# Minibinder variants against the copper chaperone PCu(A)C

The starting design was a 75-residue helical minibinder lying across strands and loops of the copper chaperone PCu(A)C from Gallaecimonas. All structures and outcomes described here were computed, not measured.

Target sequence (possibly a single domain of the protein): MKYSIGFLLLASLGLAAEPLAVDGPWVRLMPPGVNMTAAYMTLRNQGDSPLTIEAVRSPEASSVMLHGYRQDGDKVRMTHLDSLTLAPHQTQVLEPGALHLMVMGLSAPLAVDKPLTLTLYFSDGRTQDILARPRSSQ

Starting binder sequence: DEMDRFLRRAIEKFFDPGDPKGERLFRLARKLIEAGDDPEKRQRVLEEAKDDEEVTDVLIDVFGAYQDLEEEERR

Binder helix 4 made most of the contacts, running from the target's His67 and His80, past Met36, to Arg28. Helix 3 lay against the target loop from Pro31 to Val34, while the end of helix 1 hydrogen-bonded to the target strand carrying Lys75 and Val76. Every substitution was in the binder, and each variant was built on and compared with the best design up to then, called the template.

1. With aspartate 16 to serine, glutamate 54 to aspartate and phenylalanine 63 to leucine, predicted binding was much weaker. The shorter side chains at 16 and 54 lost salt bridges to the target's Lys75 and Arg77. On helix 4, Leu63 still met target Met30 but no longer covered Pro31, a good partner for an aromatic ring.

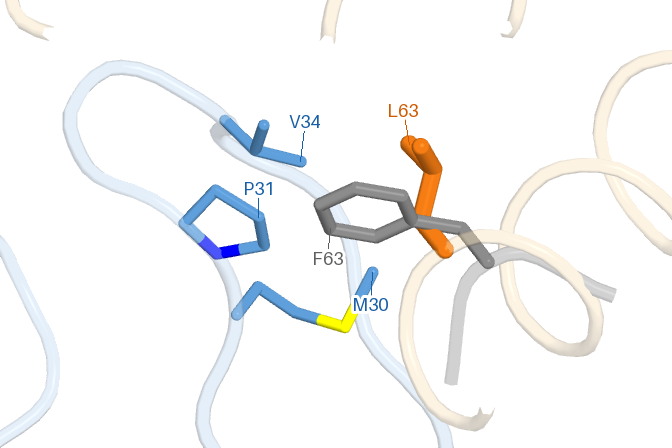
Phenylalanine 63 to leucine beside target Met30, Pro31 and Val34, with the old side chain gray, the new one orange and target residues blue. Throughout, dashed lines are the polar contacts of just the one model drawn; some don't hold up in repeat predictions, and the text doesn't count them.

2. With isoleucine 60 to valine, glycine 64 to serine and glutamine 67 to leucine, the modelled interface improved. Val60 kept the contacts with target Met36, Thr37 and Met102, Ser64 added packing to the hydrogen bond with target Arg28, and Leu67 stayed peripheral. Binder Phe63 also reached target Val34. Helix 4 may have seated more snugly, though no substitution could be credited alone. This variant became the template.

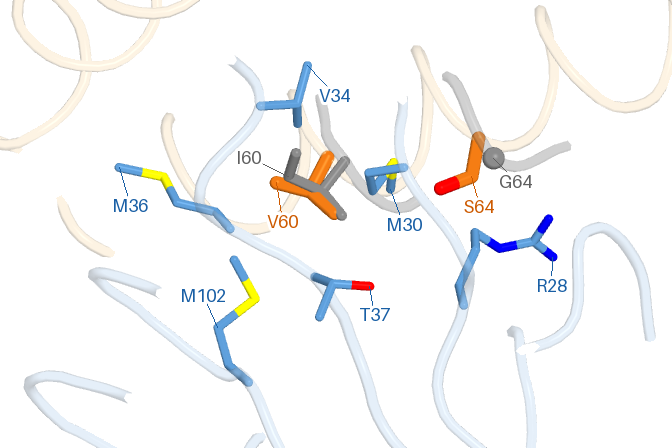
Isoleucine 60 to valine and glycine 64 to serine, with target Arg28, Met36, Thr37 and Met102.

3. The variant carrying aspartate 16 to tyrosine, leucine 32 to glycine and glutamate 54 to isoleucine was predicted to bind far worse. It could not be placed reliably on the target. The acids that had paired with target Lys75 and Arg77 were gone, and glycine may have destabilized helix 2.

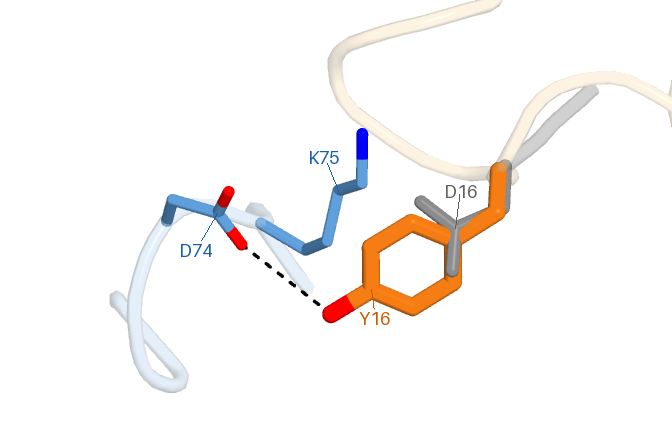
Aspartate 16 to tyrosine near target Asp74 and Lys75.

4. Leucine 46 to histidine, lysine 50 to glutamate, glutamate 53 to asparagine and aspartate 68 to leucine were together predicted to be very harmful. The binder moved to a different pose. Positions 46 and 50 lost hold of target Met36, position 53 left target His67 and His80, and Leu68 lay against target Tyr69 where the aspartate had paired with Arg28.

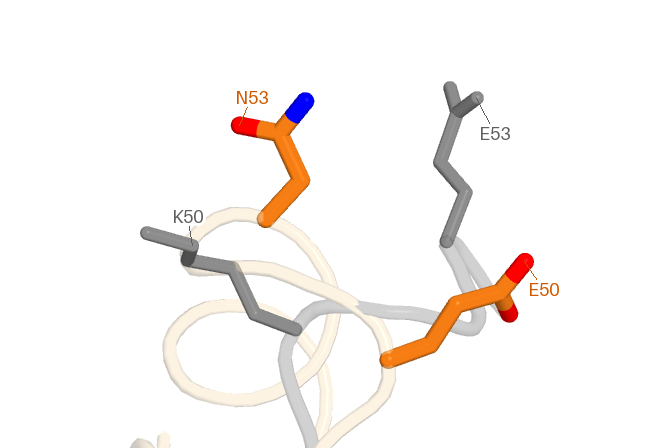
Glutamate 53 to asparagine and lysine 50 to glutamate, with the old binder laid onto the new pose and no target residue near enough to draw.

5. The modelled interface deteriorated sharply with phenylalanine 15 to tyrosine, leucine 32 to methionine and aspartate 57 to glutamate. Positions 15 and 32 had been marginal contacts. Asp57, on helix 4, had hydrogen-bonded to the target's His67, Tyr69 and His100; glutamate kept the histidines but lost the tyrosine, suggesting that length mattered as well as charge.

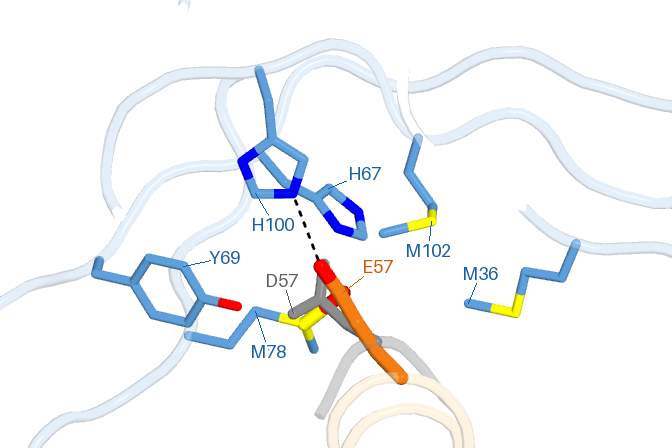
Aspartate 57 to glutamate among target His67, Tyr69, Met78 and His100.

6. Combining glutamate 12 to tyrosine, phenylalanine 15 to tyrosine, leucine 46 to valine and phenylalanine 63 to alanine made predicted binding much weaker. Tyr12 kept the backbone bond to target Lys75, Tyr15 remained marginal, and Val46 still met target Val34 and Met36. The likeliest cost was Ala63, too small to cover the target's nonpolar Met30, Pro31 and Val34.

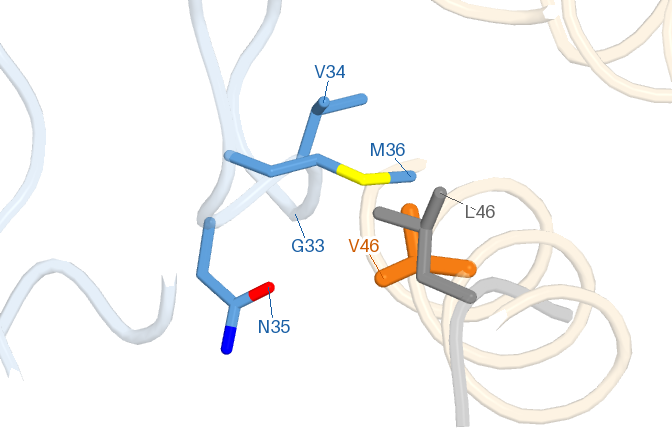
Leucine 46 to valine beside target Val34 and Met36.

7. With lysine 13 to aspartate, aspartate 16 to tyrosine, leucine 46 to asparagine and aspartate 57 to glycine, the binder was predicted to bind far more weakly. Position 13 kept its backbone bond to target Val76. Tyr16 traded the salt bridge for a hydrogen bond to target Asp74, and Asn46 left target Met36 while bonding to Gly33 and Asn35. These gains apparently did not offset the loss of the Asp57 hydrogen bonds.

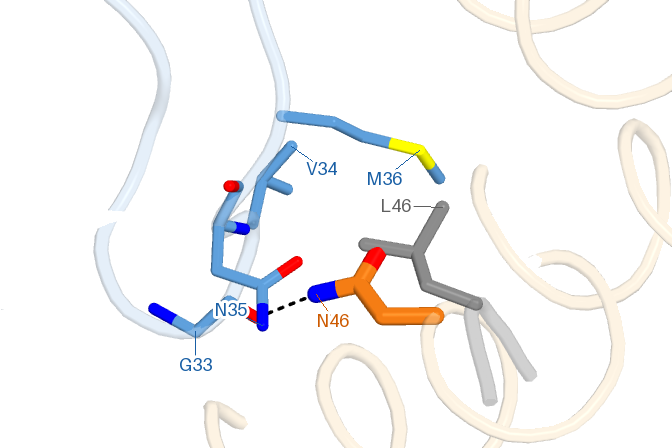
Leucine 46 to asparagine, with target Gly33, Val34, Asn35 and Met36.

8. Phenylalanine 14 to leucine, aspartate 16 to tyrosine and serine 64 to glutamine produced a large deterioration in the modelled interface. At the end of helix 1, Leu14 only grazed target Tyr69 and Val76, where the ring had rested, and binder Asp57 lost its bond to that tyrosine. Tyr16 again gave up the salt bridge, and Gln64 touched target Arg28 without hydrogen-bonding to it.

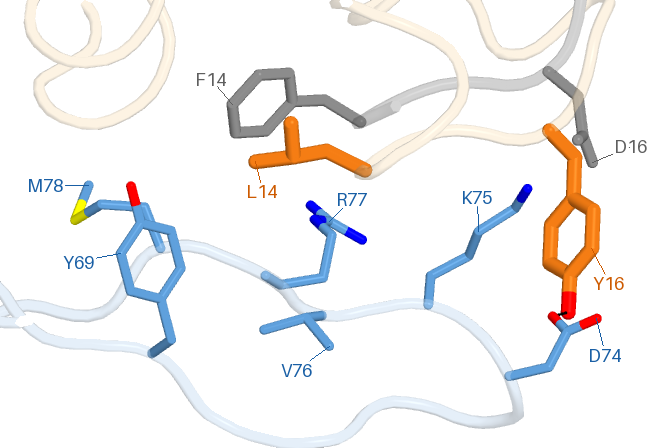
Phenylalanine 14 to leucine and aspartate 16 to tyrosine, with target Tyr69, Asp74, Lys75 and Val76.

9. The variant with glutamine 43 to phenylalanine, aspartate 57 to tyrosine and aspartate 61 to phenylalanine was predicted to bind much worse. Position 43 lost its backbone bond to target Gly33. Tyr57 bonded to target His100 but left His67 and Tyr69, and Phe61 also left Tyr69. The rings were probably too bulky for this face of helix 4.

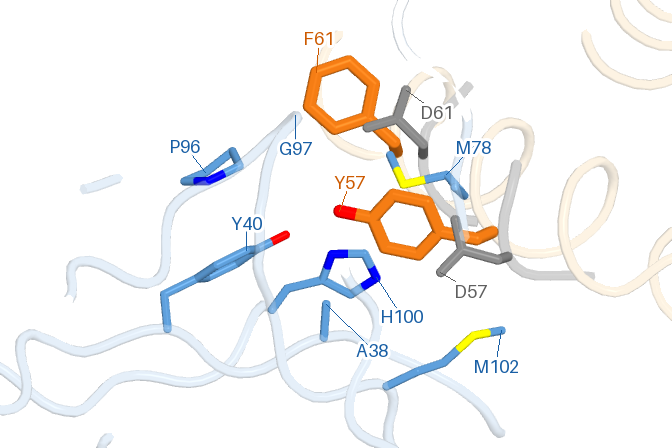
Aspartate 57 to tyrosine and aspartate 61 to phenylalanine near target Met78, Gly97, His100 and Met102.

10. The variant with glutamine 43 to arginine, threonine 56 to alanine, aspartate 61 to arginine and glutamate 70 to alanine was predicted to bind more tightly. Arg43 added packing to the backbone bond with target Gly33, and binder Leu67 now met target Arg28. Ala56 kept target Met36 but lost Met104, Arg61 stayed on target Tyr69, and position 70 remained outside the interface. These small shifts did not clearly explain the gain. All four substitutions passed into the new template.

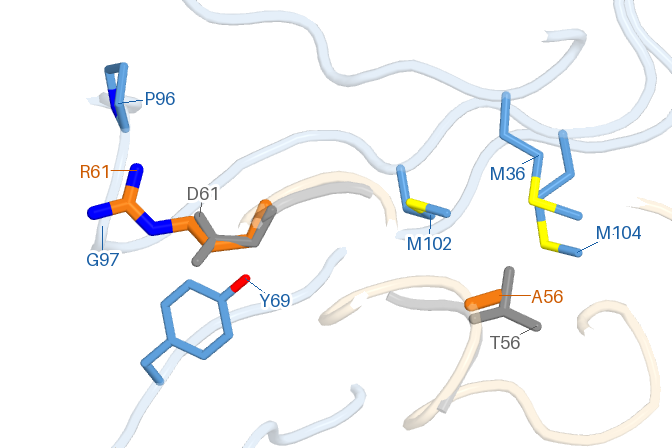
Threonine 56 to alanine and aspartate 61 to arginine, with target Met36, Tyr69 and Met104.

11. Predicted binding was far weaker with glutamate 54 to glutamine, alanine 56 to serine and arginine 75 to glutamine. No dependable pose emerged, so the cause was unclear. Glu54 had rested on target Met78 and Ala56 on Met36, a nonpolar spot that may not suit a hydroxyl; binder Arg75 had only brushed the target.

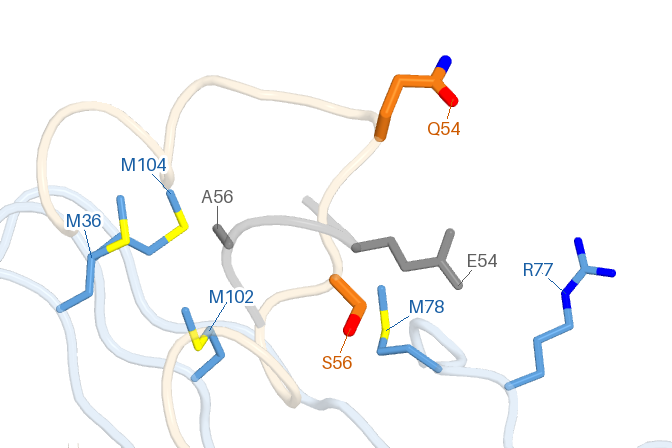
Alanine 56 to serine and glutamate 54 to glutamine, laid onto the earlier design's pose beside target Met36, Arg77 and Met78.

12. Glutamate 53 to proline, alanine 56 to leucine and phenylalanine 63 to tyrosine were jointly predicted to be harmful. Leu56 and Tyr63 kept their predecessors' partners. Pro53 lost the packing around target Met65 and the bonds to His67 and His80, and may also have distorted helix 4.

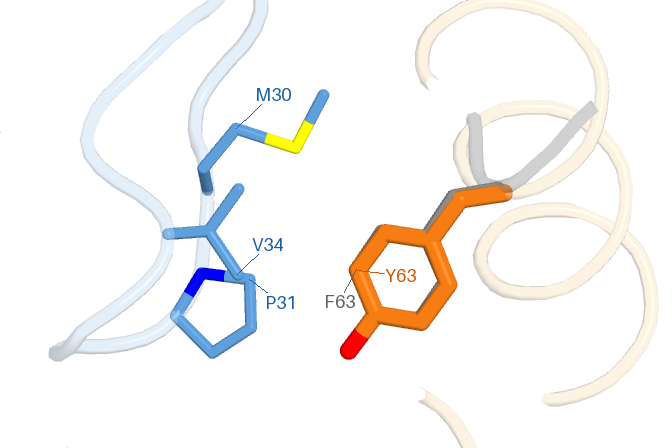
Phenylalanine 63 to tyrosine against target Met30, Pro31 and Val34.

13. With glutamate 53 to methionine, glutamate 54 to arginine and arginine 75 to tyrosine, the modelled interface deteriorated markedly. Met53 lay against target Met65, His67 and Met104 without hydrogen bonds, and Tyr75 made no lasting contact. Arg54 still touched target Met78, but put a positive charge where glutamate had sometimes paired with target Arg77, which may have been repulsive.

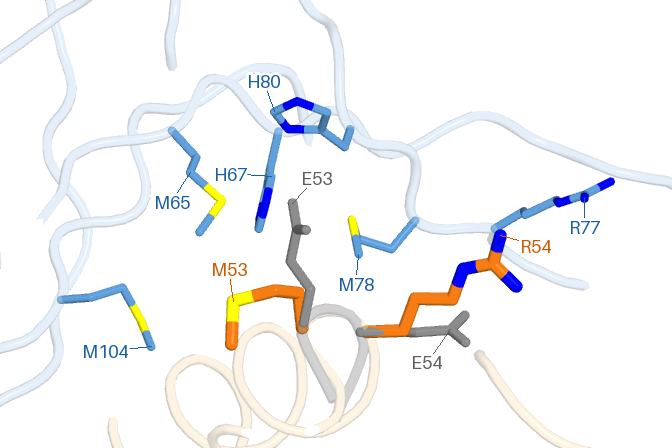
Glutamate 53 to methionine and glutamate 54 to arginine, with target Met65, His67, Arg77 and Met78.

14. Arginine 42 to asparagine, alanine 56 to valine and leucine 67 to valine gave weaker predicted binding. On helix 3, Asn42 kept the bond to the backbone of target Pro32 but lost Pro31, and binder Arg43 let go of target Gly33. Val56 gained target Met104 while binder Val60 lost Met36, and Val67 fell short of target Arg28.

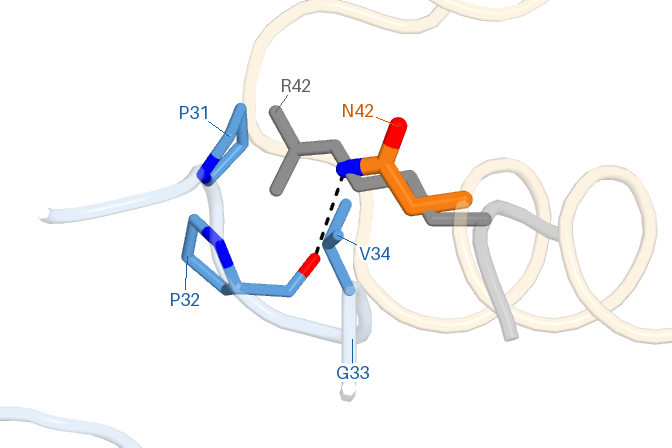
Arginine 42 to asparagine along the target loop from Pro31 to Val34.

15. With arginine 61 to histidine, leucine 67 to phenylalanine and glutamate 71 to glycine, the binder was predicted to bind worse. His61 stayed on target Tyr69, but the grip on target Arg28 loosened: Phe67 moved to Pro31, Gly71 could not keep the salt bridge, and binder Ser64 lost its backbone bond.

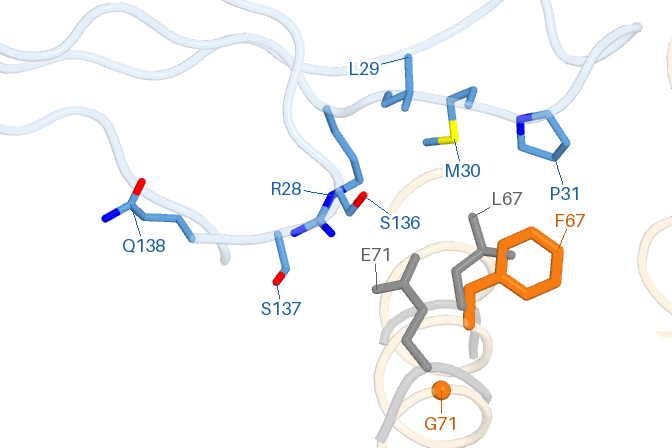
Leucine 67 to phenylalanine and glutamate 71 to glycine near target Arg28, Pro31 and Ser136.

16. The modelled interface deteriorated with leucine 46 to threonine, serine 64 to asparagine, leucine 67 to phenylalanine and arginine 75 to phenylalanine. Thr46 kept its packing and added a bond to target Asn35. Asn64, however, lost the hydrogen bond to target Arg28, and neither new ring found a stable partner, again pointing to a looser hold on that arginine.

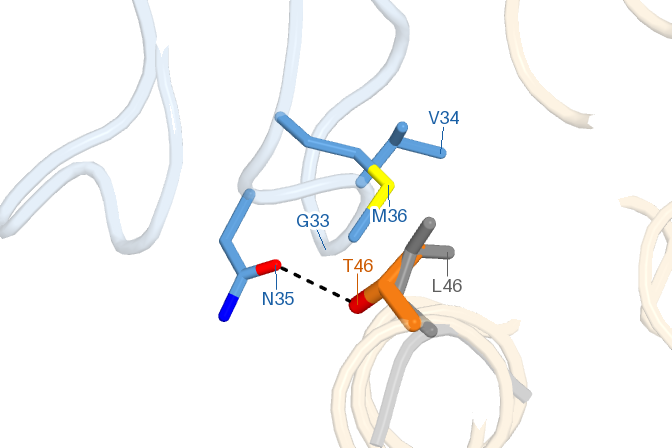
Leucine 46 to threonine beside target Val34, Asn35 and Met36.

17. The variant with lysine 13 to glutamate, phenylalanine 14 to methionine, leucine 46 to glutamate and phenylalanine 63 to aspartate was predicted to bind more weakly. Glu13 and Met14 preserved the helix 1 contacts. Glu46 bonded to the backbone of target Asn35 but set a charge against Val34 and Met36, while Asp63 retained only target Met30. Acids probably suited these nonpolar patches poorly.

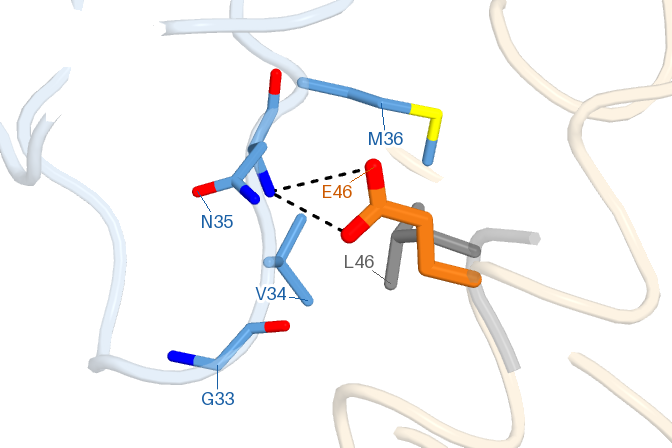
Leucine 46 to glutamate, with target Val34, Asn35 and Met36.

18. Arginine 42 to lysine, glutamate 54 to methionine, aspartate 57 to leucine and arginine 75 to proline were predicted to be strongly harmful as a set. The binder's position became uncertain. Leucine could not supply the hydrogen bonds that Asp57 had made to the target's histidines and Tyr69, a plausible cause, though not an isolated one.

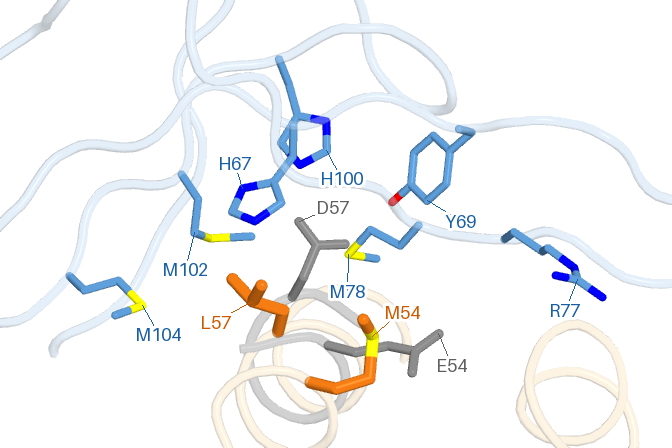
Aspartate 57 to leucine and glutamate 54 to methionine, with target His67, Tyr69, Met78 and His100.

19. Aspartate 16 to glutamine, arginine 42 to leucine, arginine 43 to glutamine and glutamate 53 to leucine were together predicted to be harmless, ranking about level with the template, which was retained. Gln16 still touched target Lys75, Leu42 and Gln43 stayed on the target's Gly33 loop, and Leu53 lay against target Met65 and Met104. Binder Glu54 regained its salt bridge to target Arg77. The polar bonds lost at all four positions were thus dispensable in this combination.

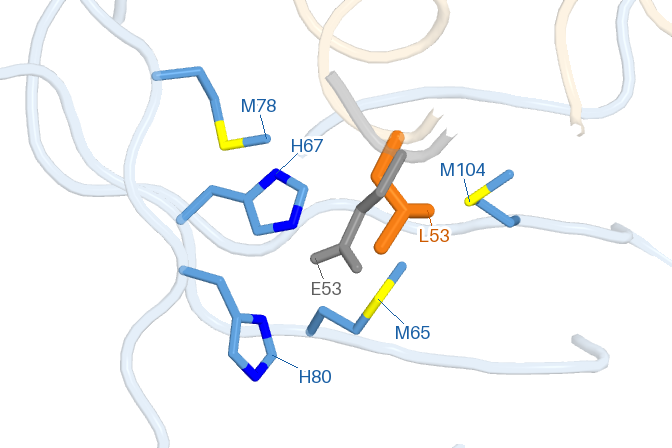
Glutamate 53 to leucine among target Met65, His67, His80 and Met104.

The best design overall was variant 10, which also carried the substitutions of variant 2. It was predicted to bind better than the starting design, with a confidently modelled interface.

Final binder sequence: DEMDRFLRRAIEKFFDPGDPKGERLFRLARKLIEAGDDPEKRRRVLEEAKDDEEVADVLVRVFSAYLDLAEEERR

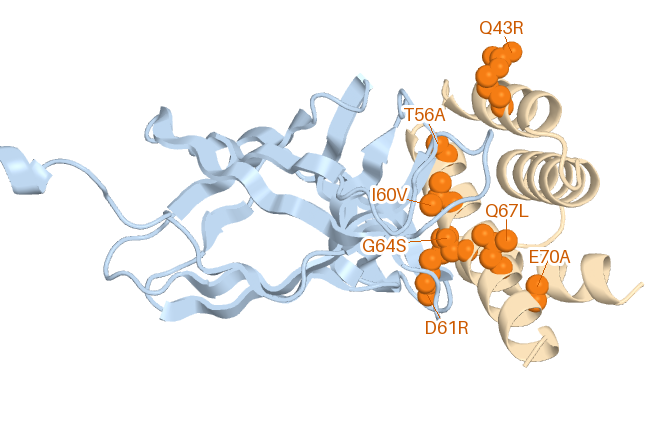
The final complex, with the target pale blue, the binder pale orange and side chains that differ from the start as orange spheres.

Because substitutions always came in groups, the preferences at single positions remain inferences. The predictions favored a binder anchored by helix 4, with aspartate at 57 facing the target's His67, Tyr69 and His100, and glutamate at 54 beside target Met78 and Arg77. Every variant that replaced either was predicted to bind far worse, even when the charge was kept.

Around this center, the predictions favored nonpolar cover: phenylalanine at 63 over target Met30, Pro31 and Val34, leucine at 46 on Val34 and Met36, compact Ala56 and Val60 against Met36, and phenylalanine at 14 on Tyr69 and Val76. Target Arg28 was best served by binder Ser64 and Leu67, with acids at 68 and 71. Binder positions 12 and 13 bonded through the backbone, while 16, 42, 43 and 53 accepted glutamine or leucine in one combination.

The predictions argued against bulky rings at 16, 57 and 67, larger side chains at 56 and 64, and trading nonpolar cover at 46 or 63 for smaller or polar residues, even where a new hydrogen bond appeared.